# Changing a nanobody against a PRC-barrel protein

The target is a PRC-barrel domain-containing protein from Alphaproteobacteria.

Target sequence: MRIFLPVLFSLIAVPALAQSKMVEVHDRAAMPGFSINADVADDLDVFNQAGQKIGEVEEVVGSTRETPEALVVDFEDQVVDYGPEDRIIPLSAFTFDGSGMVMADGITATEMPRWRD

Starting nanobody, numbered sequentially along the chain: QVQLVESGGGLVQAGGSLRLSCAASGFTGTITSMAWYRQAPGKEREWVAAITTGDGTTRYADSVKGRFTISRDNAKNTVYLQMNSLKPEDTAVYYCNVLSLGLDGWYDLYWGQGTQVTVSA

The predicted pose of the binder on its target:
Amino acid sequence: MRIFLPVLFSLIAVPALAQSKMVEVHDRAAMPGFSINADVADDLDVFNQAGQKIGEVEEVVGSTRETPEALVVDFEDQVVDYGPEDRIIPLSAFTFDGSGMVMADGITATEMPRWRD
Amino acid sequence: QVQLVESGGGLVQAGGSLRLSCAASGFTGTITSMAWYRQAPGKEREWVAAITTGDGTTRYADSVKGRFTISRDNAKNTVYLQMNSLKPEDTAVYYCNVLSLGLDGWYDLYWGQGTQVTVSA
Repeated sequence: MRIFLPVLFSLIAVPALAQSKMVEVHDRAAMPGFSINADVADDLDVFNQAGQKIGEVEEVVGSTRETPEALVVDFEDQVVDYGPEDRIIPLSAFTFDGSGMVMADGITATEMPRWRD
Repeated sequence: QVQLVESGGGLVQAGGSLRLSCAASGFTGTITSMAWYRQAPGKEREWVAAITTGDGTTRYADSVKGRFTISRDNAKNTVYLQMNSLKPEDTAVYYCNVLSLGLDGWYDLYWGQGTQVTVSA
């Protein structure tokens, strides 16, 4: 039998799992789609869709210093069950509402890569 | 030149009240958010409350809900923090900050210098 490698659902093709070598971007790096730079972003708080603070941005990271790809979030342990580790969350999970970063529902932060540096 | 000037801090006994003010001036763009943070000695700065200037939506940290009220004077770009039922744990330097959408279409974040609040037992 050939084909029907149908099990190869491009789940693995999702780039989020390829973040093993993330670095901090420089302060003036532009956040794609947000009209803010990394310097502003790393001082923002993170809210859920209900408007409750669930953490804060610790760093803006990417594969190079020039290209933001993800946020390192320090989650509020007592407010949400996202664990105590800072996590690397892809930018696609956030919107900027003019006040802070709003994280999409359904993100399992404990399955995201940890930030160690 | 952008300036944020906090005032209204001081010494107060537990159970008392204080009202902090933050006057923002020198902005050429549109202020979109004004917020209060605090930092106690030896601790990291923590978010306290924020107000979105467009629709007036307010947000509060759980530790201050029901005791603190953030409000804004629409005419003066001044944000207030009414602090009631103060506790010794509220002792901190309180900072305001402002997010502004500049005429170039980019947001900038500005911080005030802080005002000390001390709550004695």

All structures and binding outcomes here come from a model's assessment of each predicted interface, and none has been measured.

## S33R, T52I and T57I

Problem: In the starting binder, our first baseline, S33 in CDR1 hydrogen-bonds to target S99. In CDR2, T52 grazes that serine and T57 has no steady contact. What do S33R, T52I and T57I do together?

Solution: The variant is predicted to bind worse, and the model cannot place it reliably. Arginine may disturb the serine pairing, but the three changes cannot be separated.

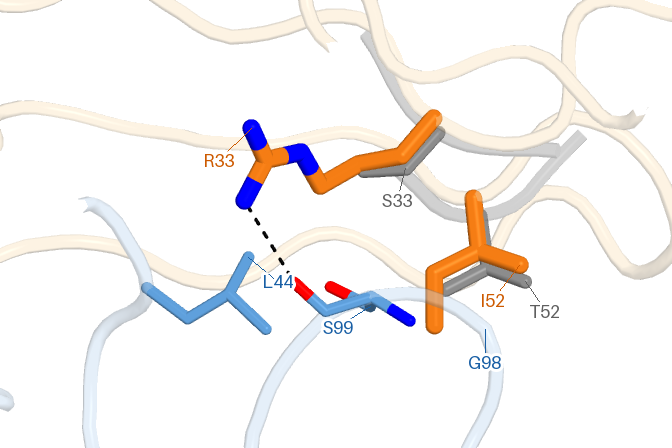
S33R and T52I near target L44, G98 and S99, with old side chains in gray, new ones in orange and target residues in blue. Each close-up shows one of several predicted models, with close polar atoms joined by dashes; the text goes by what most predictions agree on, which may be fewer bonds.

## R59S

Problem: Binder R59, in CDR2, lies against target F47 and forms a salt bridge with target D97. How does R59S fare?

Solution: It is predicted to bind far worse, with no dependable pose. Serine is short and uncharged, so it probably gives up both the salt bridge and the contact with the ring.

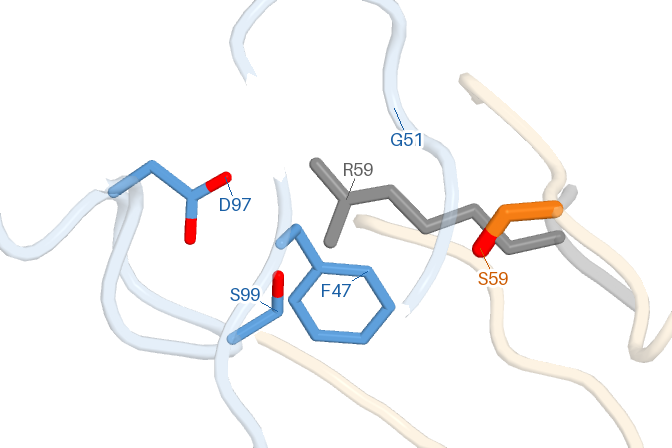
R59S beside target F47, G51, D97 and S99.

## Y107F

Problem: Binder Y107, in CDR3, shares a backbone hydrogen bond with target S35 and touches target S35, I36, F96 and G98. What happens when Y107F removes its hydroxyl?

Solution: This variant is predicted to bind far worse, and its placement is uncertain. The hydroxyl appears to matter, although the baseline contacts do not show why, since the hydrogen bond uses the backbone.

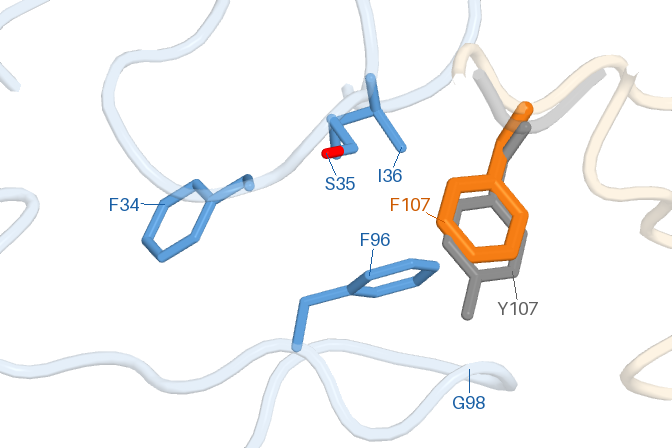
Y107F among target F34, S35, I36, F96 and G98.

## G105A

Problem: G105 in the binder's CDR3 only brushes target S35. What does the extra methyl group of G105A do?

Solution: The nanobody is predicted to bind worse, and no clear pose emerges. Glycine allows backbone angles that alanine disfavors, so the cost may lie in the loop's shape.

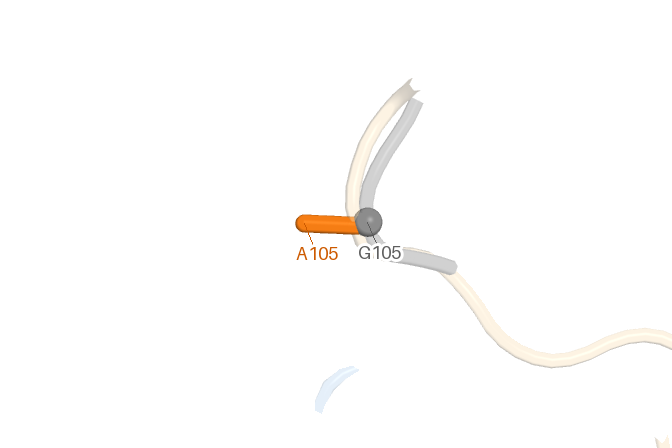
G105A, with no target residue close enough to draw.

## R59V

Problem: R59V puts a branched hydrocarbon where the binder's arginine meets target F47 and D97. How does binding respond?

Solution: With valine, the design is predicted to bind far worse and cannot be positioned confidently. Hydrophobicity alone seems a poor substitute for arginine's reach and charge.

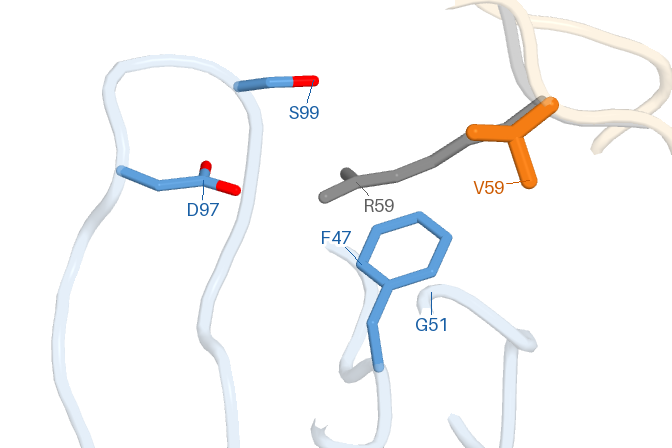
R59V laid onto the baseline pose, with target F47, G51, D97 and S99.

## S33N

Problem: Binder S33 both touches and hydrogen-bonds to target S99. What follows from S33N, which swaps its hydroxyl for an amide?

Solution: The result is predicted to bind far worse, and its contacts are unresolved. Asparagine can also form hydrogen bonds, so serine's particular size and geometry may be what suits this spot.

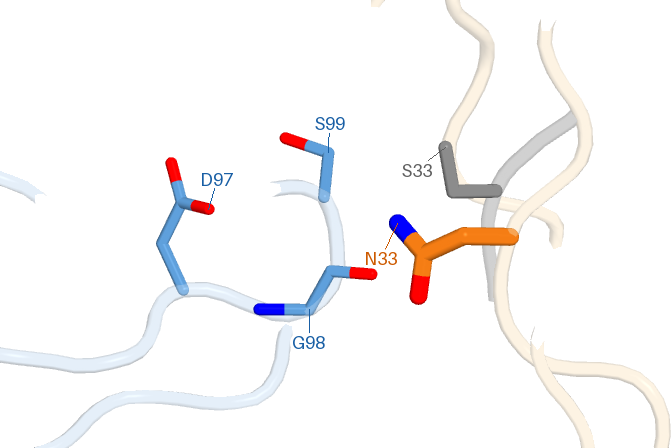
S33N next to target D97, G98 and S99.

## Y107A

Problem: Binder Y107 rests on target S35, I36, F96 and G98. What is the effect of trimming it with Y107A?

Solution: This variant is predicted to bind far worse, without a reliable pose. Alanine could in principle keep the backbone hydrogen bond, but it probably cannot cover the patch that tyrosine does.

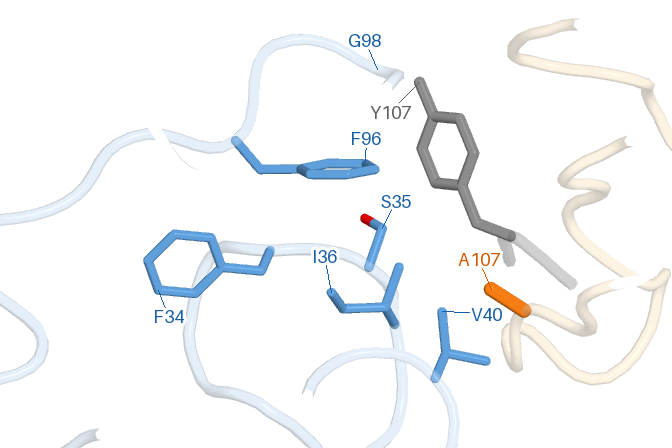
Y107A with target F34, S35, I36, V40, F96 and G98.

## R59I, L99S and L109N

Problem: Binder R59 engages target F47 and D97. In CDR3, L99 touches target L44, F96 and S99, while L109 meets target V40 and D43. How do R59I, L99S and L109N fare together?

Solution: The combination is predicted to bind far worse, and its position is unclear. Losing the arginine could be enough to explain this, so the effect of making both leucine sites polar remains unknown.

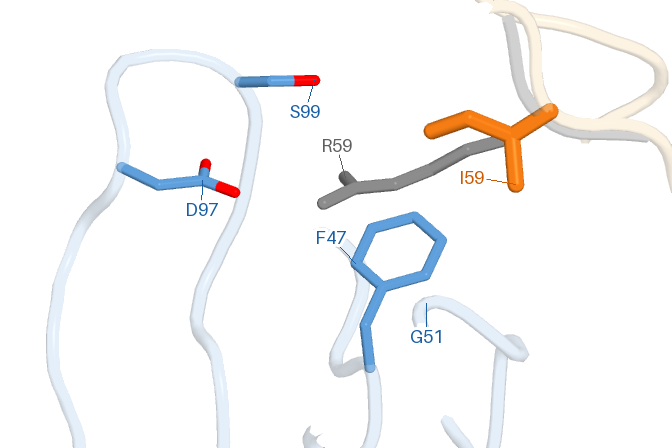
R59I superimposed on the baseline pose, near target F47, G51, D97 and S99.

## L109M

Problem: Binder L109 sits against target V40 and D43. What does L109M, with its longer, unbranched side chain, do?

Solution: It is predicted to bind better and becomes the baseline. M109 touches target D43 but no longer V40. Elsewhere, binder T32 now rests on target G98, and binder R59 on target G51. Flexible methionine may let the whole nanobody settle more comfortably.

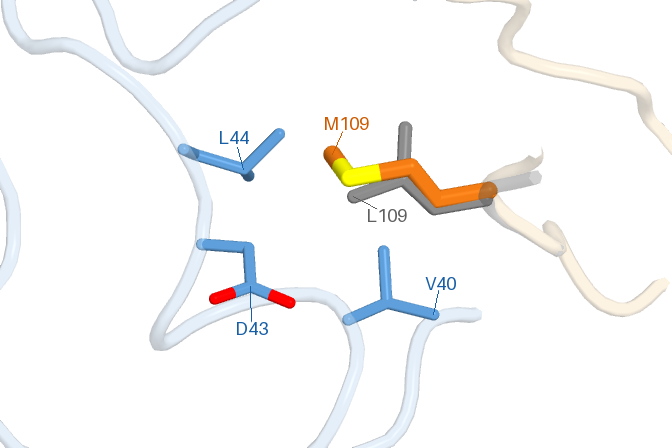
L109M beside target V40, D43 and L44.

## L99I

Problem: Binder L99 contacts target L44, F96 and S99. What happens when L99I moves the side chain's branch closer to the backbone?

Solution: The variant is predicted to bind better, so L99I joins L109M in the baseline. Of those three contacts, I99 keeps only target S99, and binder Y107 loses its contact with target G98. These losses do not explain the gain, though isoleucine might favor a useful backbone shape at the base of CDR3.

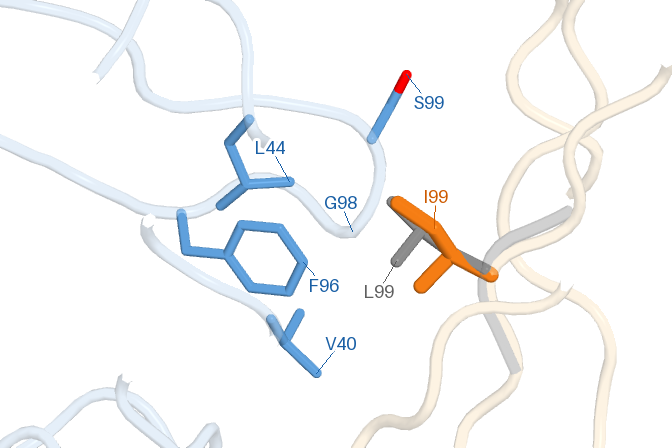
L99I with target V40, L44, F96, G98 and S99.

## D108G

Problem: D108 in the binder's CDR3 makes only glancing contact with target V40. Does removing its acidic side chain with D108G matter?

Solution: The variant is predicted to bind about as well as the baseline and is not kept. G108 also just skims target V40, which suggests that the aspartate contributes little.

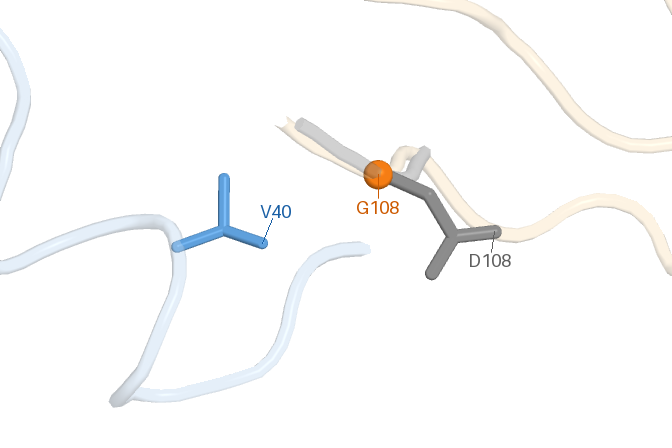
D108G near target V40.

## A50G, R59I and W106I

Problem: In the binder's CDR2, A50 grazes target S99, and R59 contacts target F47, G51 and D97. In CDR3, W106 covers target A30, S35 and I36. What comes of A50G, R59I and W106I?

Solution: This design is predicted to bind far worse, with no trustworthy pose. The missing arginine is again a likely cause. Removing tryptophan's broad ring may add to the cost, but neither W106I nor A50G is tested alone.

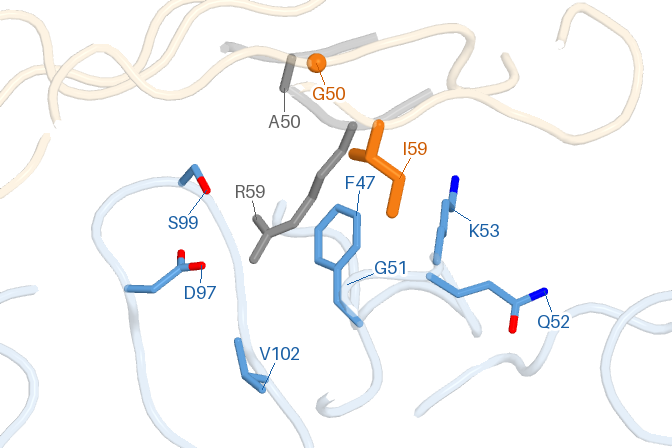
R59I and A50G with target F47, G51, Q52, K53, D97, S99 and V102.

## S33R

Problem: Binder S33 still hydrogen-bonds to target S99 and lies against it. What does S33R do by itself?

Solution: It is predicted to bind worse. R33 forms a salt bridge with target D45 and a hydrogen bond to the backbone of target S99, while binder Y107 regains target G98. However, binder R59 loses its salt bridge with target D97, binder W47 leaves target F47, and binder E44 approaches the similarly charged target E58. Making room for the long side chain seems to cost more than the new salt bridge returns.

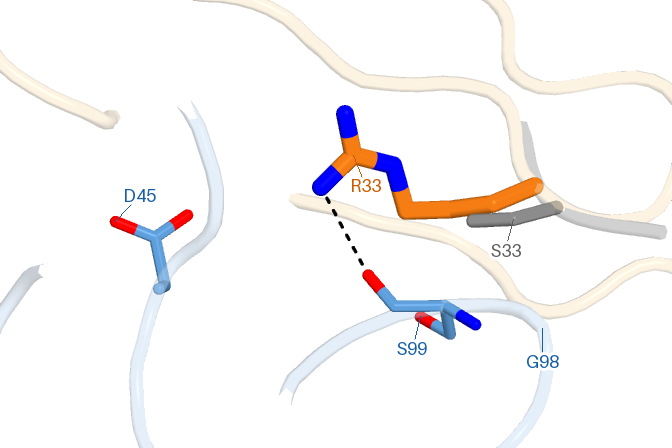
S33R beside target D45, G98 and S99.

## T32K

Problem: T32 in the binder's CDR1 nestles against target G98 and hydrogen-bonds to its backbone. How does T32K compare?

Solution: With lysine, the nanobody is predicted to bind far worse. K32 hardly touches target G98, and binder S33 switches its hydrogen bond from target S99 to the G98 backbone. Threonine holds its hydroxyl close to the main chain, a short reach that lysine probably cannot reproduce.

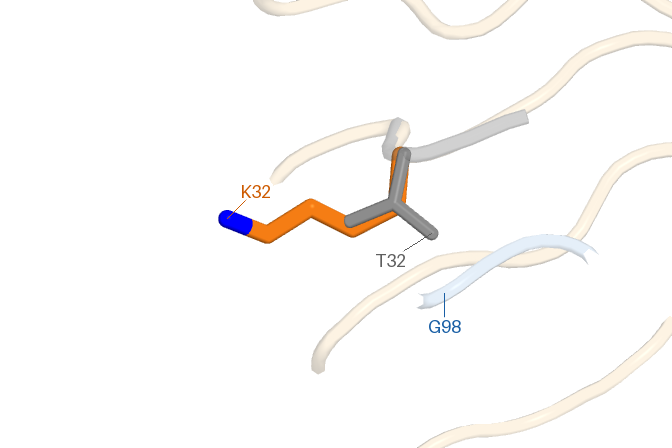
T32K next to target G98.

## R59K, I99T and Y107L

Problem: Binder R59 meets target F47, G51 and D97, binder I99 touches target S99, and binder Y107 lies on target S35, I36 and F96. What do R59K, I99T and Y107L yield?

Solution: The variant is predicted to bind far worse, and its pose is uncertain. Keeping a positive charge at position 59 does not protect this combination. Losing the tyrosine is a plausible cause, so lysine itself cannot be judged.

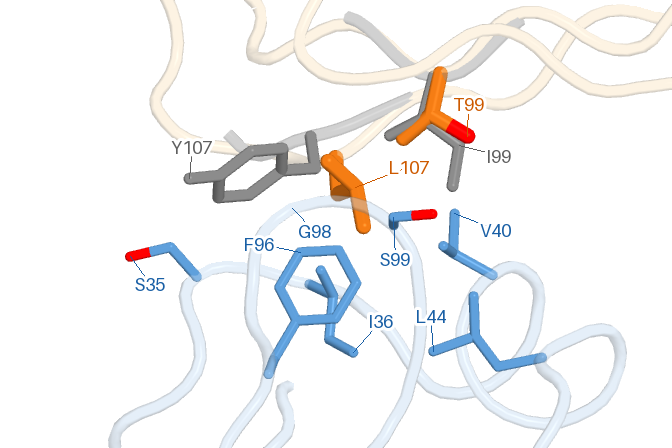
Y107L and I99T laid onto the baseline pose, with target S35, I36, V40, L44, F96, G98 and S99.

## R59N, G105K and Y107L

Problem: Binder R59 pairs with target D97, binder G105 brushes target S35, and binder Y107 covers target S35, I36 and F96. How do R59N, G105K and Y107L affect the complex?

Solution: Together they give a design predicted to bind far worse, which the model cannot seat confidently. Single changes have already been costly at each position, so any of the three could contribute.

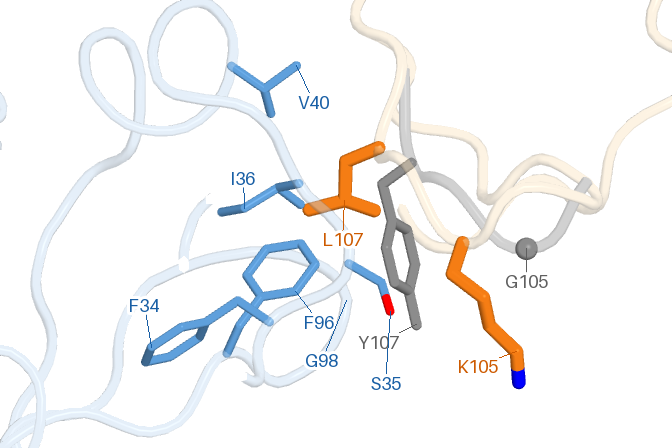
Y107L and G105K overlaid on the baseline pose, with target F34, S35, I36, V40, F96 and G98.

## D55S

Problem: D55 in the binder's CDR2 has no consistent contact with the target. What happens when D55S removes its charge?

Solution: Predicted binding is essentially unchanged, and the baseline stays. S55 finds no steady partner either, which probably explains why the swap matters so little.

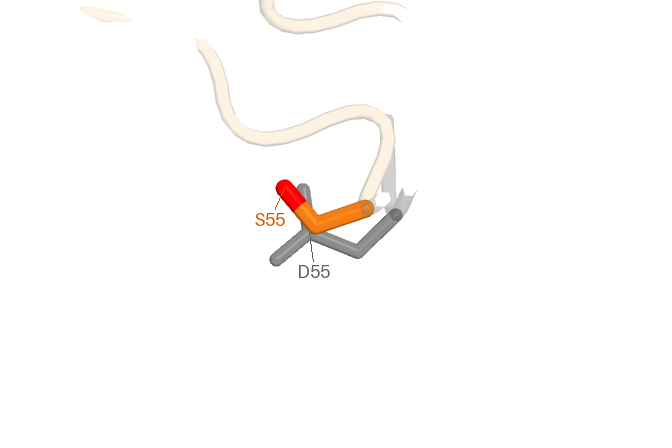
D55S, with no target residue near enough to show.

## T52I, L101R and D108G

Problem: Binder T52 lightly touches target S99. In CDR3, L101 has no steady partner and D108 skims target V40. What is the combined effect of T52I, L101R and D108G?

Solution: This variant is predicted to bind better, and all three changes enter the baseline. I52 now packs against target S99, R101 brushes target S35, and G108 still only grazes target V40. Isoleucine's extra bulk may fill a gap, and a more positive binder may suit this acidic target. No single change can take the credit, and D108G alone made little difference.

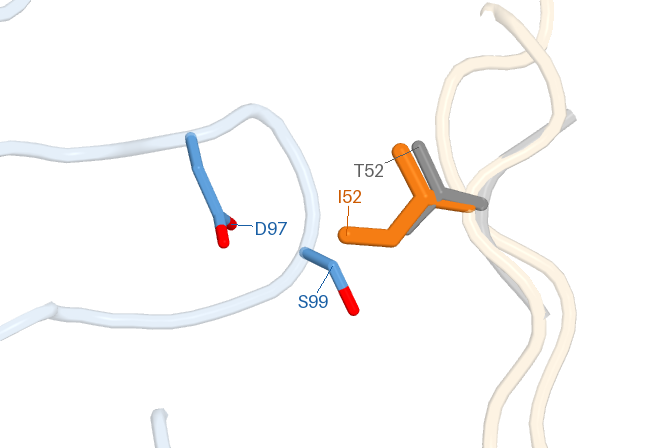
T52I beside target D97 and S99.

## S33E

Problem: Binder S33 retains its packing and hydrogen bond with target S99. What does the negative charge of S33E do here?

Solution: The design is predicted to bind far worse. E33 keeps both interactions with target S99, so the contacts do not explain the drop. A larger, charged group may be costly to bury, especially on an acidic surface.

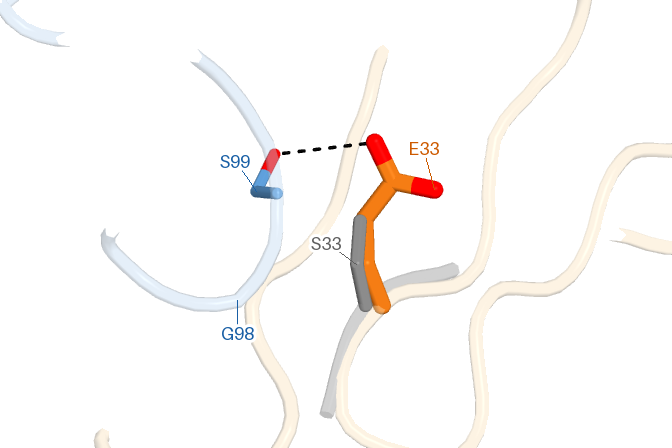
S33E near target G98 and S99.

## What the predictions favor

The best design carries T52I, L99I, L101R, D108G and L109M. It has a confidently modelled interface and is predicted to bind far better than the starting nanobody.

Final sequence: QVQLVESGGGLVQAGGSLRLSCAASGFTGTITSMAWYRQAPGKEREWVAAIITGDGTTRYADSVKGRFTISRDNAKNTVYLQMNSLKPEDTAVYYCNVISRGLDGWYGMYWGQGTQVTVSA

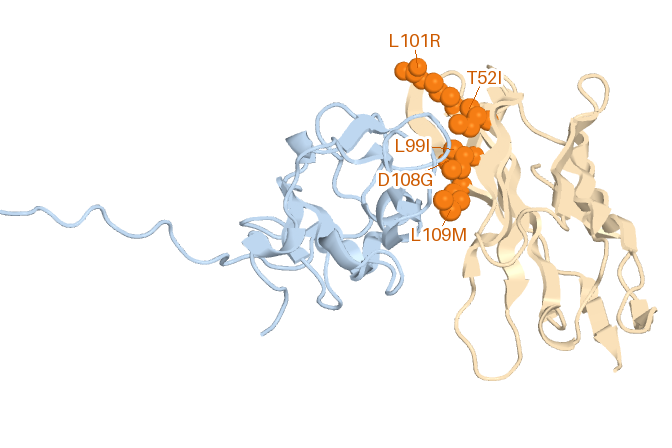
The final complex, with the target in pale blue, the binder in pale orange and side chains that differ from the start as orange spheres.

The predictions favor a close fit around the target's D97–S99 loop. Binder T32 offers a short hydroxyl-bearing side chain to the backbone of target G98, and binder S33 offers another to target S99. Binder R59 supplies both a positive charge for target D97 and a long side chain to lie on target F47.

In CDR3, they favor tyrosine at position 107, hydroxyl included, against target S35, I36 and F96, along with glycine at 105. Binder W106 covers target A30, S35 and I36, although its contribution is never isolated. The framework adds untested contacts: binder Y37 and W47 meet target D45, W47 also touches target F47 and K53, and binder R45 forms a salt bridge with target D43 in the final model.

Predicted gains come from modest hydrophobic reshaping, with isoleucine at binder position 99 and methionine at 109, and from I52, R101 and G108 as a group. The predictions argue against larger or charged side chains at binder position 33, lysine at 32, and replacing R59, G105 or Y107. Even a new salt bridge can leave predicted binding worse when existing contacts are lost along the way.